The target was the damage-inducible protein DinB from Bacilli.

Target sequence: MEFDWKSWFLDVWEENRRLTNFVARDLDAAEAMDKQPVNGMRPFREMLFEIWGIENAYLRGLALDQWKWEGIPDELRTAPIQEALAYGQHVREQTRKLWPSISMESLTIMRSEPFWGGPDGTAMSWLTYALENEIHHRGQGYVYLRLLGKEPPAFFVRTDVAE

Starting minibinder sequence: SSKPLLELVKKIAAIVDLEEMKAAVEEALAEATEDSEETKREIREALEEGMKEKNIDKAFVGIYRTVMR

Predicted structure:
Amino acid sequence: MEFDWKSWFLDVWEENRRLTNFVARDLDAAEAMDKQPVNGMRPFREMLFEIWGIENAYLRGLALDQWKWEGIPDELRTAPIQEALAYGQHVREQTRKLWPSISMESLTIMRSEPFWGGPDGTAMSWLTYALENEIHHRGQGYVYLRLLGKEPPAFFVRTDVAE
Amino acid sequence: SSKPLLELVKKIAAIVDLEEMKAAVEEALAEATEDSEETKREIREALEEGMKEKNIDKAFVGIYRTVMR
């Protein structure tokens, strides 16, 4: 029986993005997307830009053979947060559109790391890193909410709740 | 903004090809009879800047900003 990693991973990524978006919603409602509640740590807006930038870069590489780090459009850095959030949704809509075109072969071949001079690896491992990075920064967003006196949103939402 | 332009923003969010985005933009602008020529010009400029740079993300953000302001 062959495991369908692509369908499984996208489902996991979608669930985690919904959780990330809950944190973004609550930080936005607290007018805190650009605050630095911890000295030396970035505002949550910049963590979102990193999350979205990693996703966009790998999907364009895998689906369009465009292996180049461009980051986010410059005008978003000071844009109203609603524009930034619309960009994040745009990145995810493009991922959904492009995902079917990505072969398991392309995900599992060894490659030279395309952006940061890291070790050789597979795109599967780098997409896993994209998810791990998102989870990490979402956790930082939870800490930001608590430091601001806010109760964080529900941490875990699933349809098959354990008894 | 008008219904044709709001629908344009929704449609282009998932478009991954700049020529397809261009077609969607021109269709929406033809239907946007209640919108100013300044707004329409700004949307075309955002599209053209993205096309010049081969950057669909830049095109999307520029169009979104114009329609949603």
């Amino acid at each position: 029986m062959e495991f369908d990693w692509k369908s499984w991973f996208l489902d996991v990524w979608e669930e985690n993005r919904r959780l990330t978006n809950f944190v973004a919603r609550d930080l936005d409602a607290a007018e805190a997307m650009d605050k630095q509640p911890v000295n030396g740590m970035r505002p949550f807006r910049e963590m979102l830009f990193e999350i979205w930038g990693i996703e966009n870069a790998y999907l364009r590489g895998l689906a369009l053979d465009q292996w180049k780090w461009e980051g986010i459009p410059d005008e978003l850095r000071t844009a109203p947060i609603q524009e930034a959030l619309a960009y994040g949704q745009h990145v995810r809509e493009q991922t959904r559109k492009l995902w079917p075109s990505i072969s398991m072969e392309s995900l599992t071949i060894m490659r030279s790391e395309p952006f940061w001079g890291g070790p050789d690896g597979t795109a599967m491992s780098w997409l896993t890193y994209a998810l791990e990075n998102e989870i990490h920064h979402r956790g930082q967003g939870y800490v930001y909410l608590r430091l601001l006196g806010k109760e964080p949103p529900a941490f875990f939402v699933r349809t098959d709740v354990a008894e | 903004s008008s219904k044709p332009l709001l629908e344009l923003v929704k449609k282009i969010a998932a478009i991954v090809d700049l020529e397809e985005m261009k077609a969607a933009v021109e269709e929406a602008l033809a239907e946007a009879t209640e919108d100013s020529e300044e707004t329409k010009r700004e949307i075309r400029e955002a599209l053209e800047e993205g096309m010049k740079e081969k950057n669909i993300d830049k095109a999307f953000v520029g169009i979104y900003r114009t329609v949603m302001r």

All structures and binding effects described here were predicted by computation rather than measured in a laboratory.

## Mutant 1: F60Q

The binder was changed from F to Q at position 60, in helix 4, where the phenyl ring lay against target H90. The mutant scored below its parent, the best design so far, and was discarded. No reliable binding pose emerged, possibly because a flexible amide could not replace a broad aromatic surface.

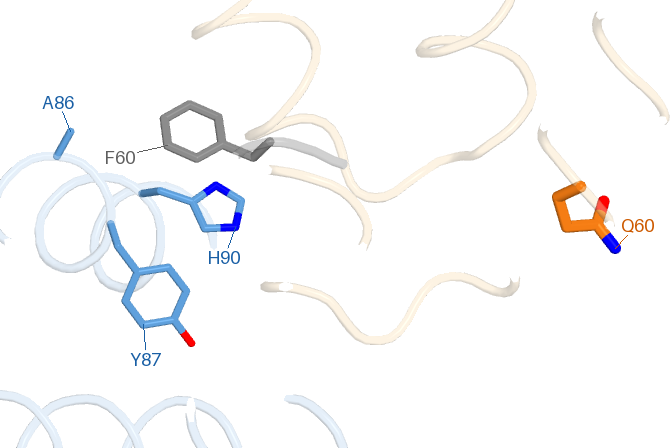
Binder F60Q laid onto the parent's pose near target A86, Y87 and H90, with the old side chain gray, the new one orange and target residues blue. These views use one predicted model apiece and draw its polar contacts as dashes; a bond that most other predictions lack is treated as absent in the text.

## Mutant 2: V61Y

The substitution of V to Y at position 61 replaced a helix 4 residue nestled against target P73, E75 and L76. It came out behind in the prediction, without a dependable pose. Tyrosine was probably too bulky for the space that valine filled.

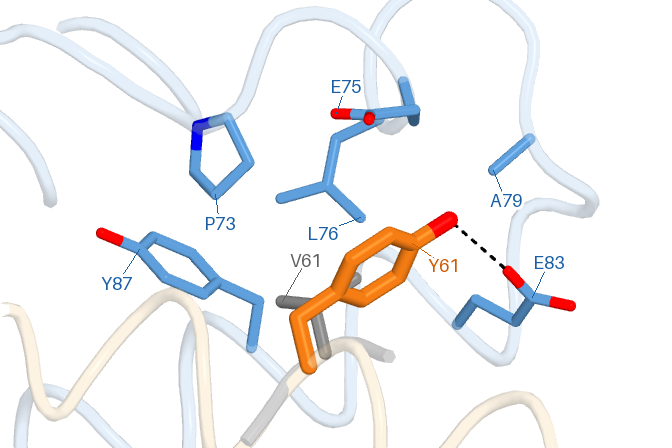
Binder V61Y with target P73, E75, L76 and E83.

## Mutant 3: V16L

A binder loop residue resting on target Q94, K97 and L98 was changed from V to L at position 16. The substitution was predicted to diminish binding, and the complex could not be modelled with confidence. Both side chains were hydrophobic, so length or branching may have mattered.

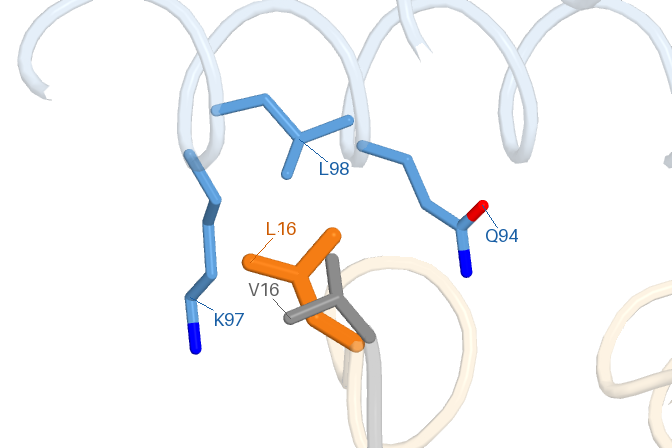
Binder V16L with target Q94, K97 and L98.

## Mutant 4: A14L

In the same loop, A to L at position 14 replaced a residue that only grazed target E93 and K97. This mutant scored below the parent. Its placement was uncertain, but a large nonpolar side chain may have been poorly suited to these charged neighbors.

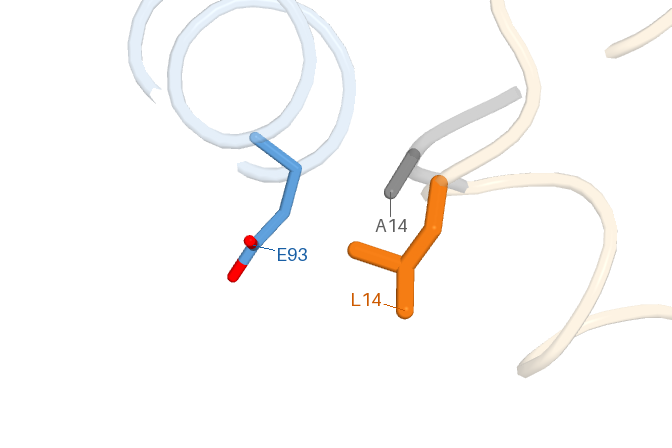
Binder A14L with target E93.

## Mutant 5: D57P

The substitution of D to P at position 57 fell in helix 4. The aspartate hydrogen-bonded to target N56 and H90, formed a salt bridge with target R60 and lay against target Y87. The mutant came out behind in the prediction and had no trustworthy pose, plausibly because proline could reproduce none of those polar side-chain interactions.

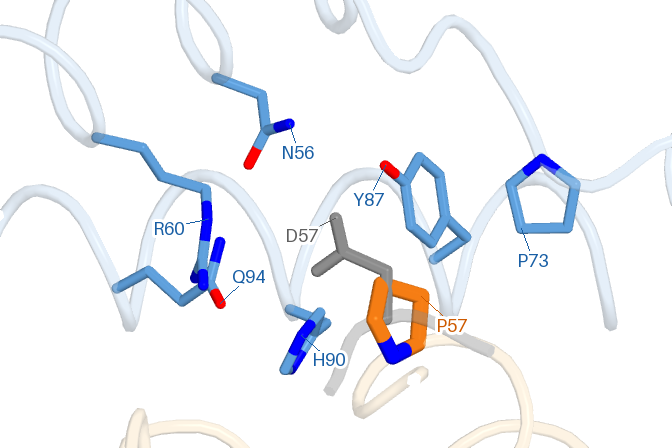
Binder D57P with target N56, R60, Y87 and H90.

## Mutant 6: D57Y

Changing D to Y at position 57 exchanged the carboxylate that engaged target N56, R60 and H90 for a phenol. The modelled interface deteriorated, and no convincing pose was found. Tyrosine could form hydrogen bonds, but it lacked the charge to pair with the arginine and probably reached too far.

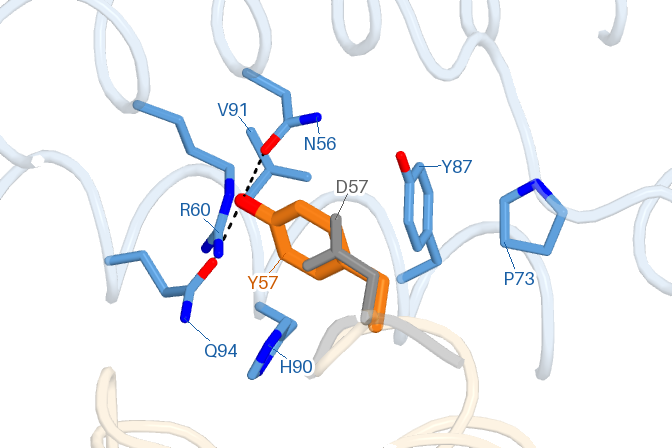
Binder D57Y with target N56, R60, Y87 and H90.

## Mutant 7: N55H

In the loop before helix 4, N to H at position 55 replaced an amide hydrogen-bonded to target E70. The mutant scored below the parent and could not be placed reliably. Histidine could also donate a hydrogen bond, so the cause remained unclear.

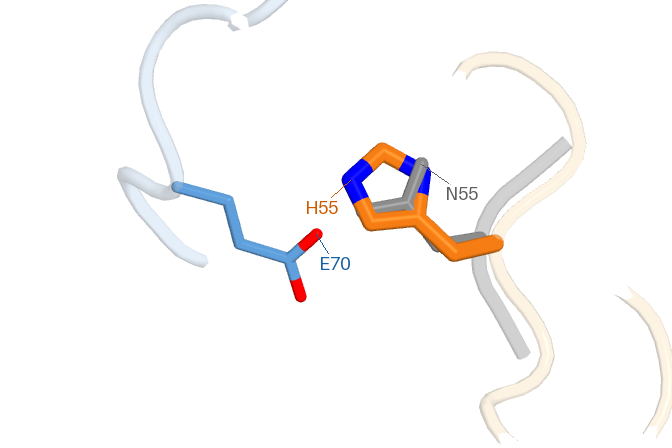
Binder N55H with target E70.

## Mutant 8: I15M

The substitution of I to M at position 15 altered a loop residue joined to target Q94 by a backbone hydrogen bond. It was predicted to boost binding, and this mutant became the parent. The backbone bond persisted. Elsewhere, binder A14 settled against target E93 and binder E20 gained a salt bridge to target K97, while binder N55 lost its bond to target E70. The unbranched methionine may have helped indirectly, by letting the loop sit differently.

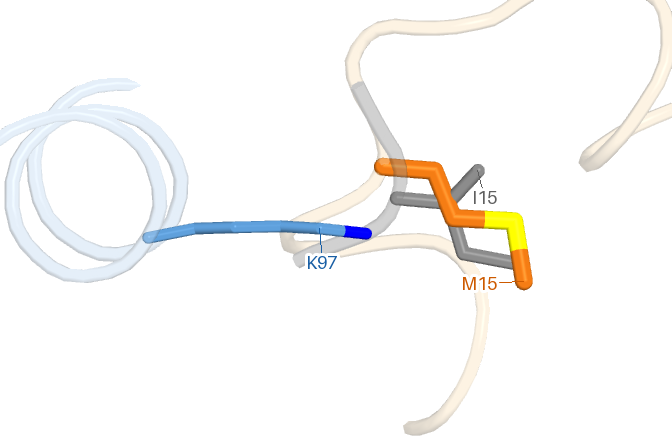
Binder I15M with target K97.

## Mutant 9: D57H

With M15 in place, D to H at position 57 replaced the aspartate bound to target N56, R60 and H90 and resting on Y87. The mutant came out behind in the prediction, with no credible pose. Like proline and tyrosine, histidine lacked the negative charge that this site appeared to favor.

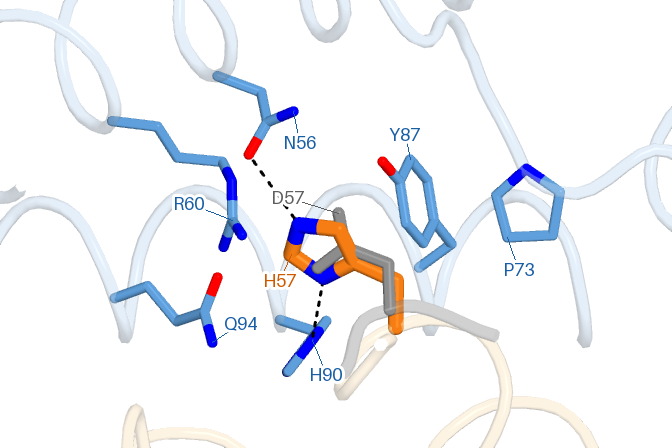
Binder D57H with target N56, R60, Y87 and H90.

## Mutant 10: F60L

The binder ring that now touched both A86 and H90 of the target was exchanged by substituting F to L at position 60. This mutant scored far below the parent and yielded no reliable pose. Together with the glutamine result, this suggested that the site favored a large, flat ring, and that hydrophobicity alone was insufficient.

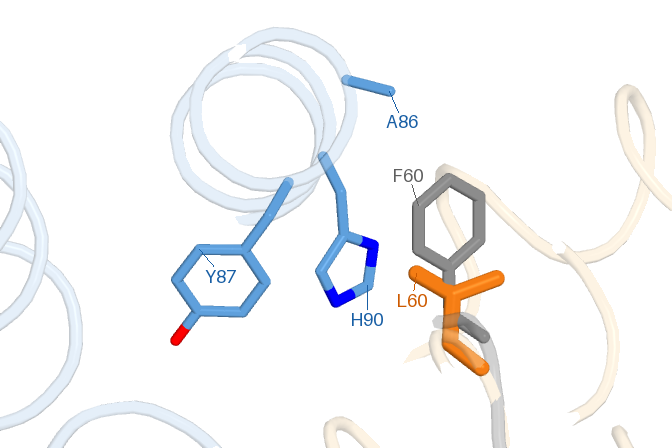
Binder F60L with target A86, Y87 and H90.

## Mutant 11: A14P

The substitution of A to P at position 14 changed a loop residue lying against target E93 and K97. The modelled interface improved greatly, and proline was carried forward. It touched only E93, so added contact did not explain the gain. Its ring restricted the backbone, as neither alanine nor leucine could, and may have held the loop in a shape suited to the target.

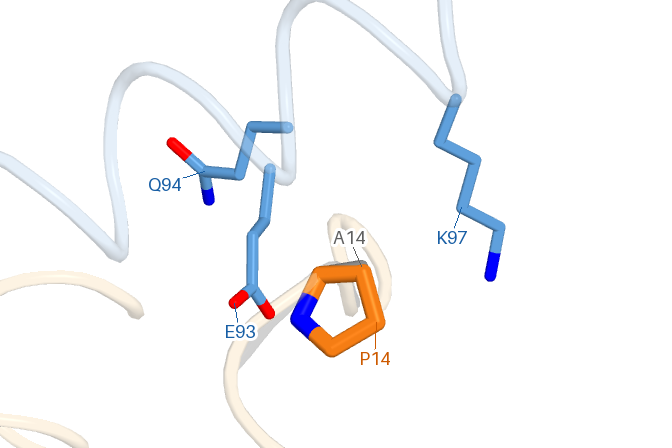
Binder A14P with target E93, Q94 and K97.

## Mutant 12: P14N

The proline resting on target E93 was then replaced, from P to N at position 14. The mutant came out far behind in the prediction and was not kept. Asparagine touched both E93 and K97, much as alanine had, which supported the inference that backbone restraint mattered more here than extra contact.

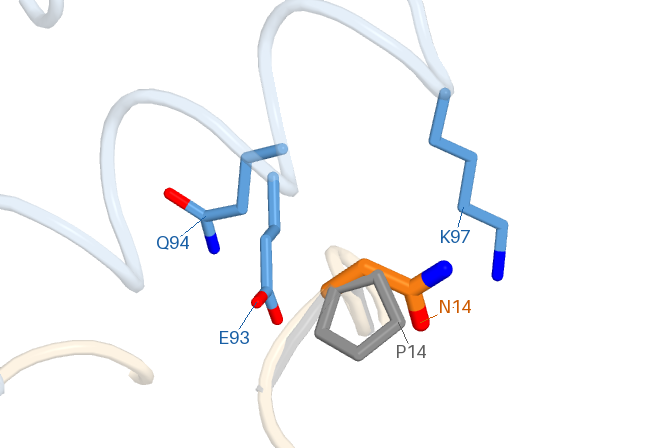
Binder P14N with target E93, Q94 and K97.

## Mutant 13: D57Y

The substitution of D to Y at position 57 was repeated in the parent carrying P14 and M15, where the aspartate paired with target R60, hydrogen-bonded to H90 and touched Y87. It was predicted to diminish binding sharply, and the pose was again uncertain. The altered loop apparently could not compensate for the missing carboxylate.

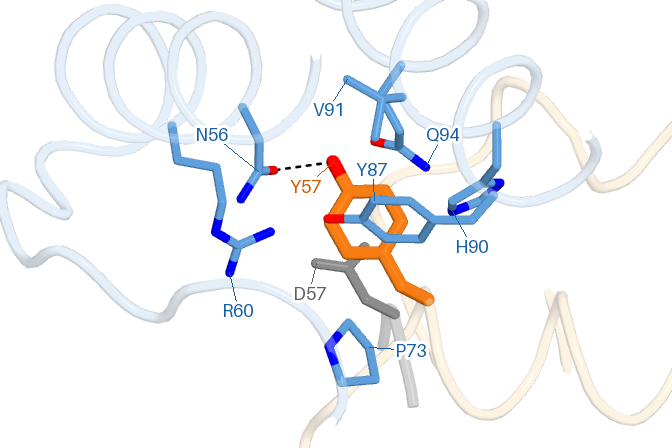
Binder D57Y with target N56, R60, Y87 and H90.

## Mutant 14: K58L

In helix 4, K to L at position 58 replaced a lysine that formed a salt bridge with target E75. The mutant scored below the parent. Leucine merely brushed target P73 and E75, probably too little contact to repay the lost charge pairing.

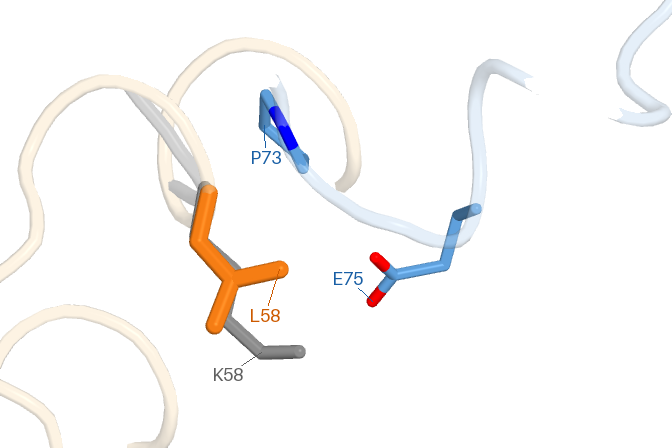
Binder K58L with target P73 and E75.

## Mutant 15: A13T

At the end of helix 1, A to T at position 13 changed a residue whose backbone hydrogen-bonded to target H90. The mutant came out ahead in the prediction and became the parent. Threonine kept that bond and also lay against target Q89, H90 and E93, while binder V61 gained contact with target P73 and lost it with Y87. A small hydroxyl-bearing side chain likely suited this polar patch better than a lone methyl group.

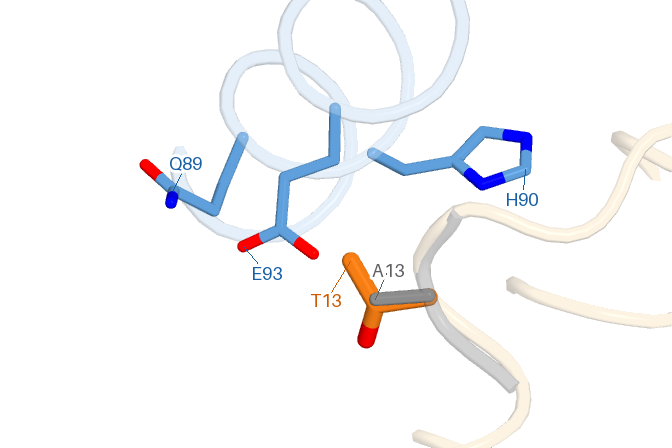
Binder A13T with target Q89, H90 and E93.

## Mutant 16: V61H

The substitution of V to H at position 61 replaced the valine seated against target P73, E75 and L76. The modelled interface deteriorated. Histidine still touched E75 and L76 and added a hydrogen bond to target E83, but it lost P73, and binder D57 lost its bond to target N56. The larger ring may have nudged helix 4 out of position.

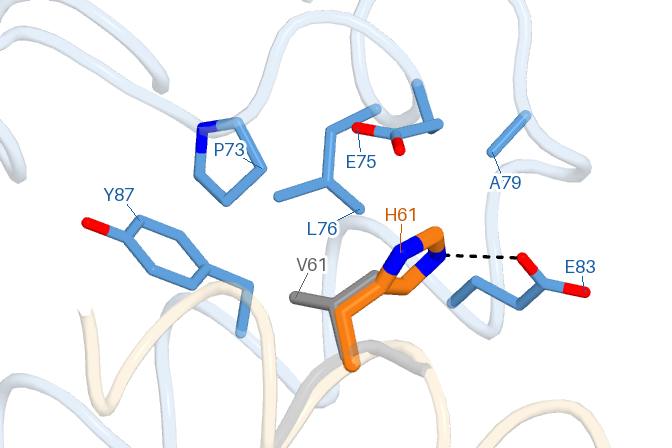
Binder V61H with target P73, E75, L76 and E83.

## Mutant 17: Y64E

Further along helix 4, Y to E at position 64 replaced a ring lying on target E83 and A86. The substitution was predicted to diminish binding. Glutamate retained only the A86 contact, and the bond from binder D57 to target N56 disappeared. Reduced packing and repulsion from E83 were both plausible causes.

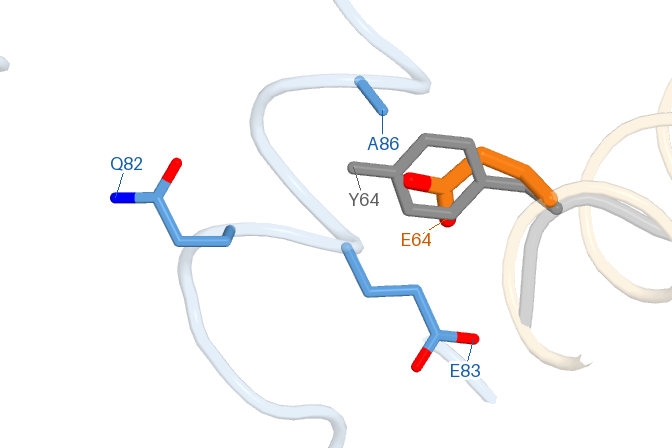
Binder Y64E with target Q82, E83 and A86.

## Mutant 18: T13S

Changing T to S at position 13 removed a methyl group from the residue that touched target Q89, H90 and E93. The mutant scored about level with the parent, so threonine stayed. Serine preserved the backbone bond to H90 and hydrogen-bonded to E93, although threonine's packing was lost, as was the contact of binder F60 with target A86. The new bond may have offset these losses.

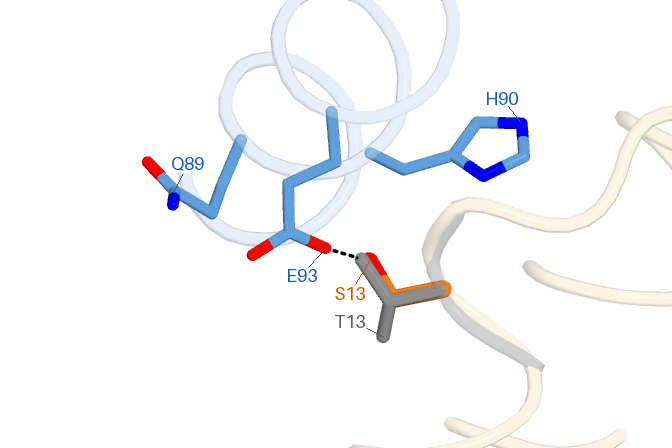
Binder T13S with target Q89, H90 and E93.

## Mutant 19: V61Y

The substitution of V to Y at position 61 was revisited in the parent carrying T13, P14 and M15, with valine still against target P73, E75 and L76. The mutant came out far behind in the prediction. Tyrosine touched target E75, L76, A79 and E83 and hydrogen-bonded to E83. As with histidine, however, the P73 contact and the bond from binder D57 to target N56 were lost, suggesting that a bulky ring disturbed the neighboring interactions.

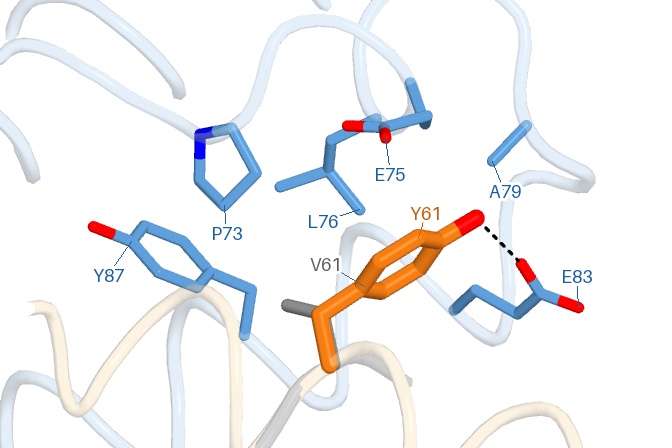
Binder V61Y with target P73, E75, L76, A79 and E83.

## The resulting design

Mutant 15 was the best design overall, combining A to T at position 13, A to P at position 14 and I to M at position 15. It scored far above the starting design, and its interface was predicted with confidence.

Final minibinder sequence: SSKPLLELVKKITPMVDLEEMKAAVEEALAEATEDSEETKREIREALEEGMKEKNIDKAFVGIYRTVMR

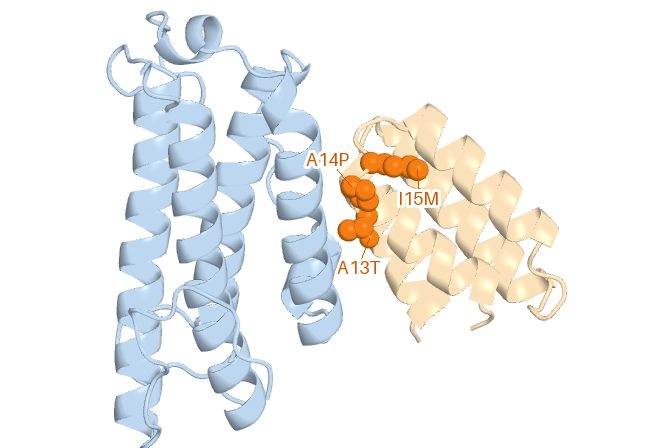
The final complex, with the target pale blue, the binder pale orange and the side chains that differ from the start shown as orange spheres.

## What the target favored

Binder helix 4 carried much of the modelled interface, and the predictions favored its original residues. These were an aspartate at position 57 for target N56, R60 and H90, a positive charge at 58 for target E75, and a compact valine at 61 against target P73, E75 and L76. Aromatic rings were preferred at 60, against target A86 and H90, and at 64, against target E83 and A86.

The predicted gains all arose where helix 1 entered the following loop. The favored pattern was threonine or serine at 13 beside target H90 and E93, proline at 14, methionine at 15, and valine at 16 against target Q94 and L98. Backbone hydrogen bonds to target H90 and Q94 accompanied this arrangement, as did a salt bridge from binder E20 to target K97.

The predictions argued against removing the binder's charges at 57 or 58, giving up the rings at 60 or 64, replacing proline at 14, or introducing leucine at 16 or histidine at 55. They also disfavored bulky rings at 61, even when these formed a new hydrogen bond to the target.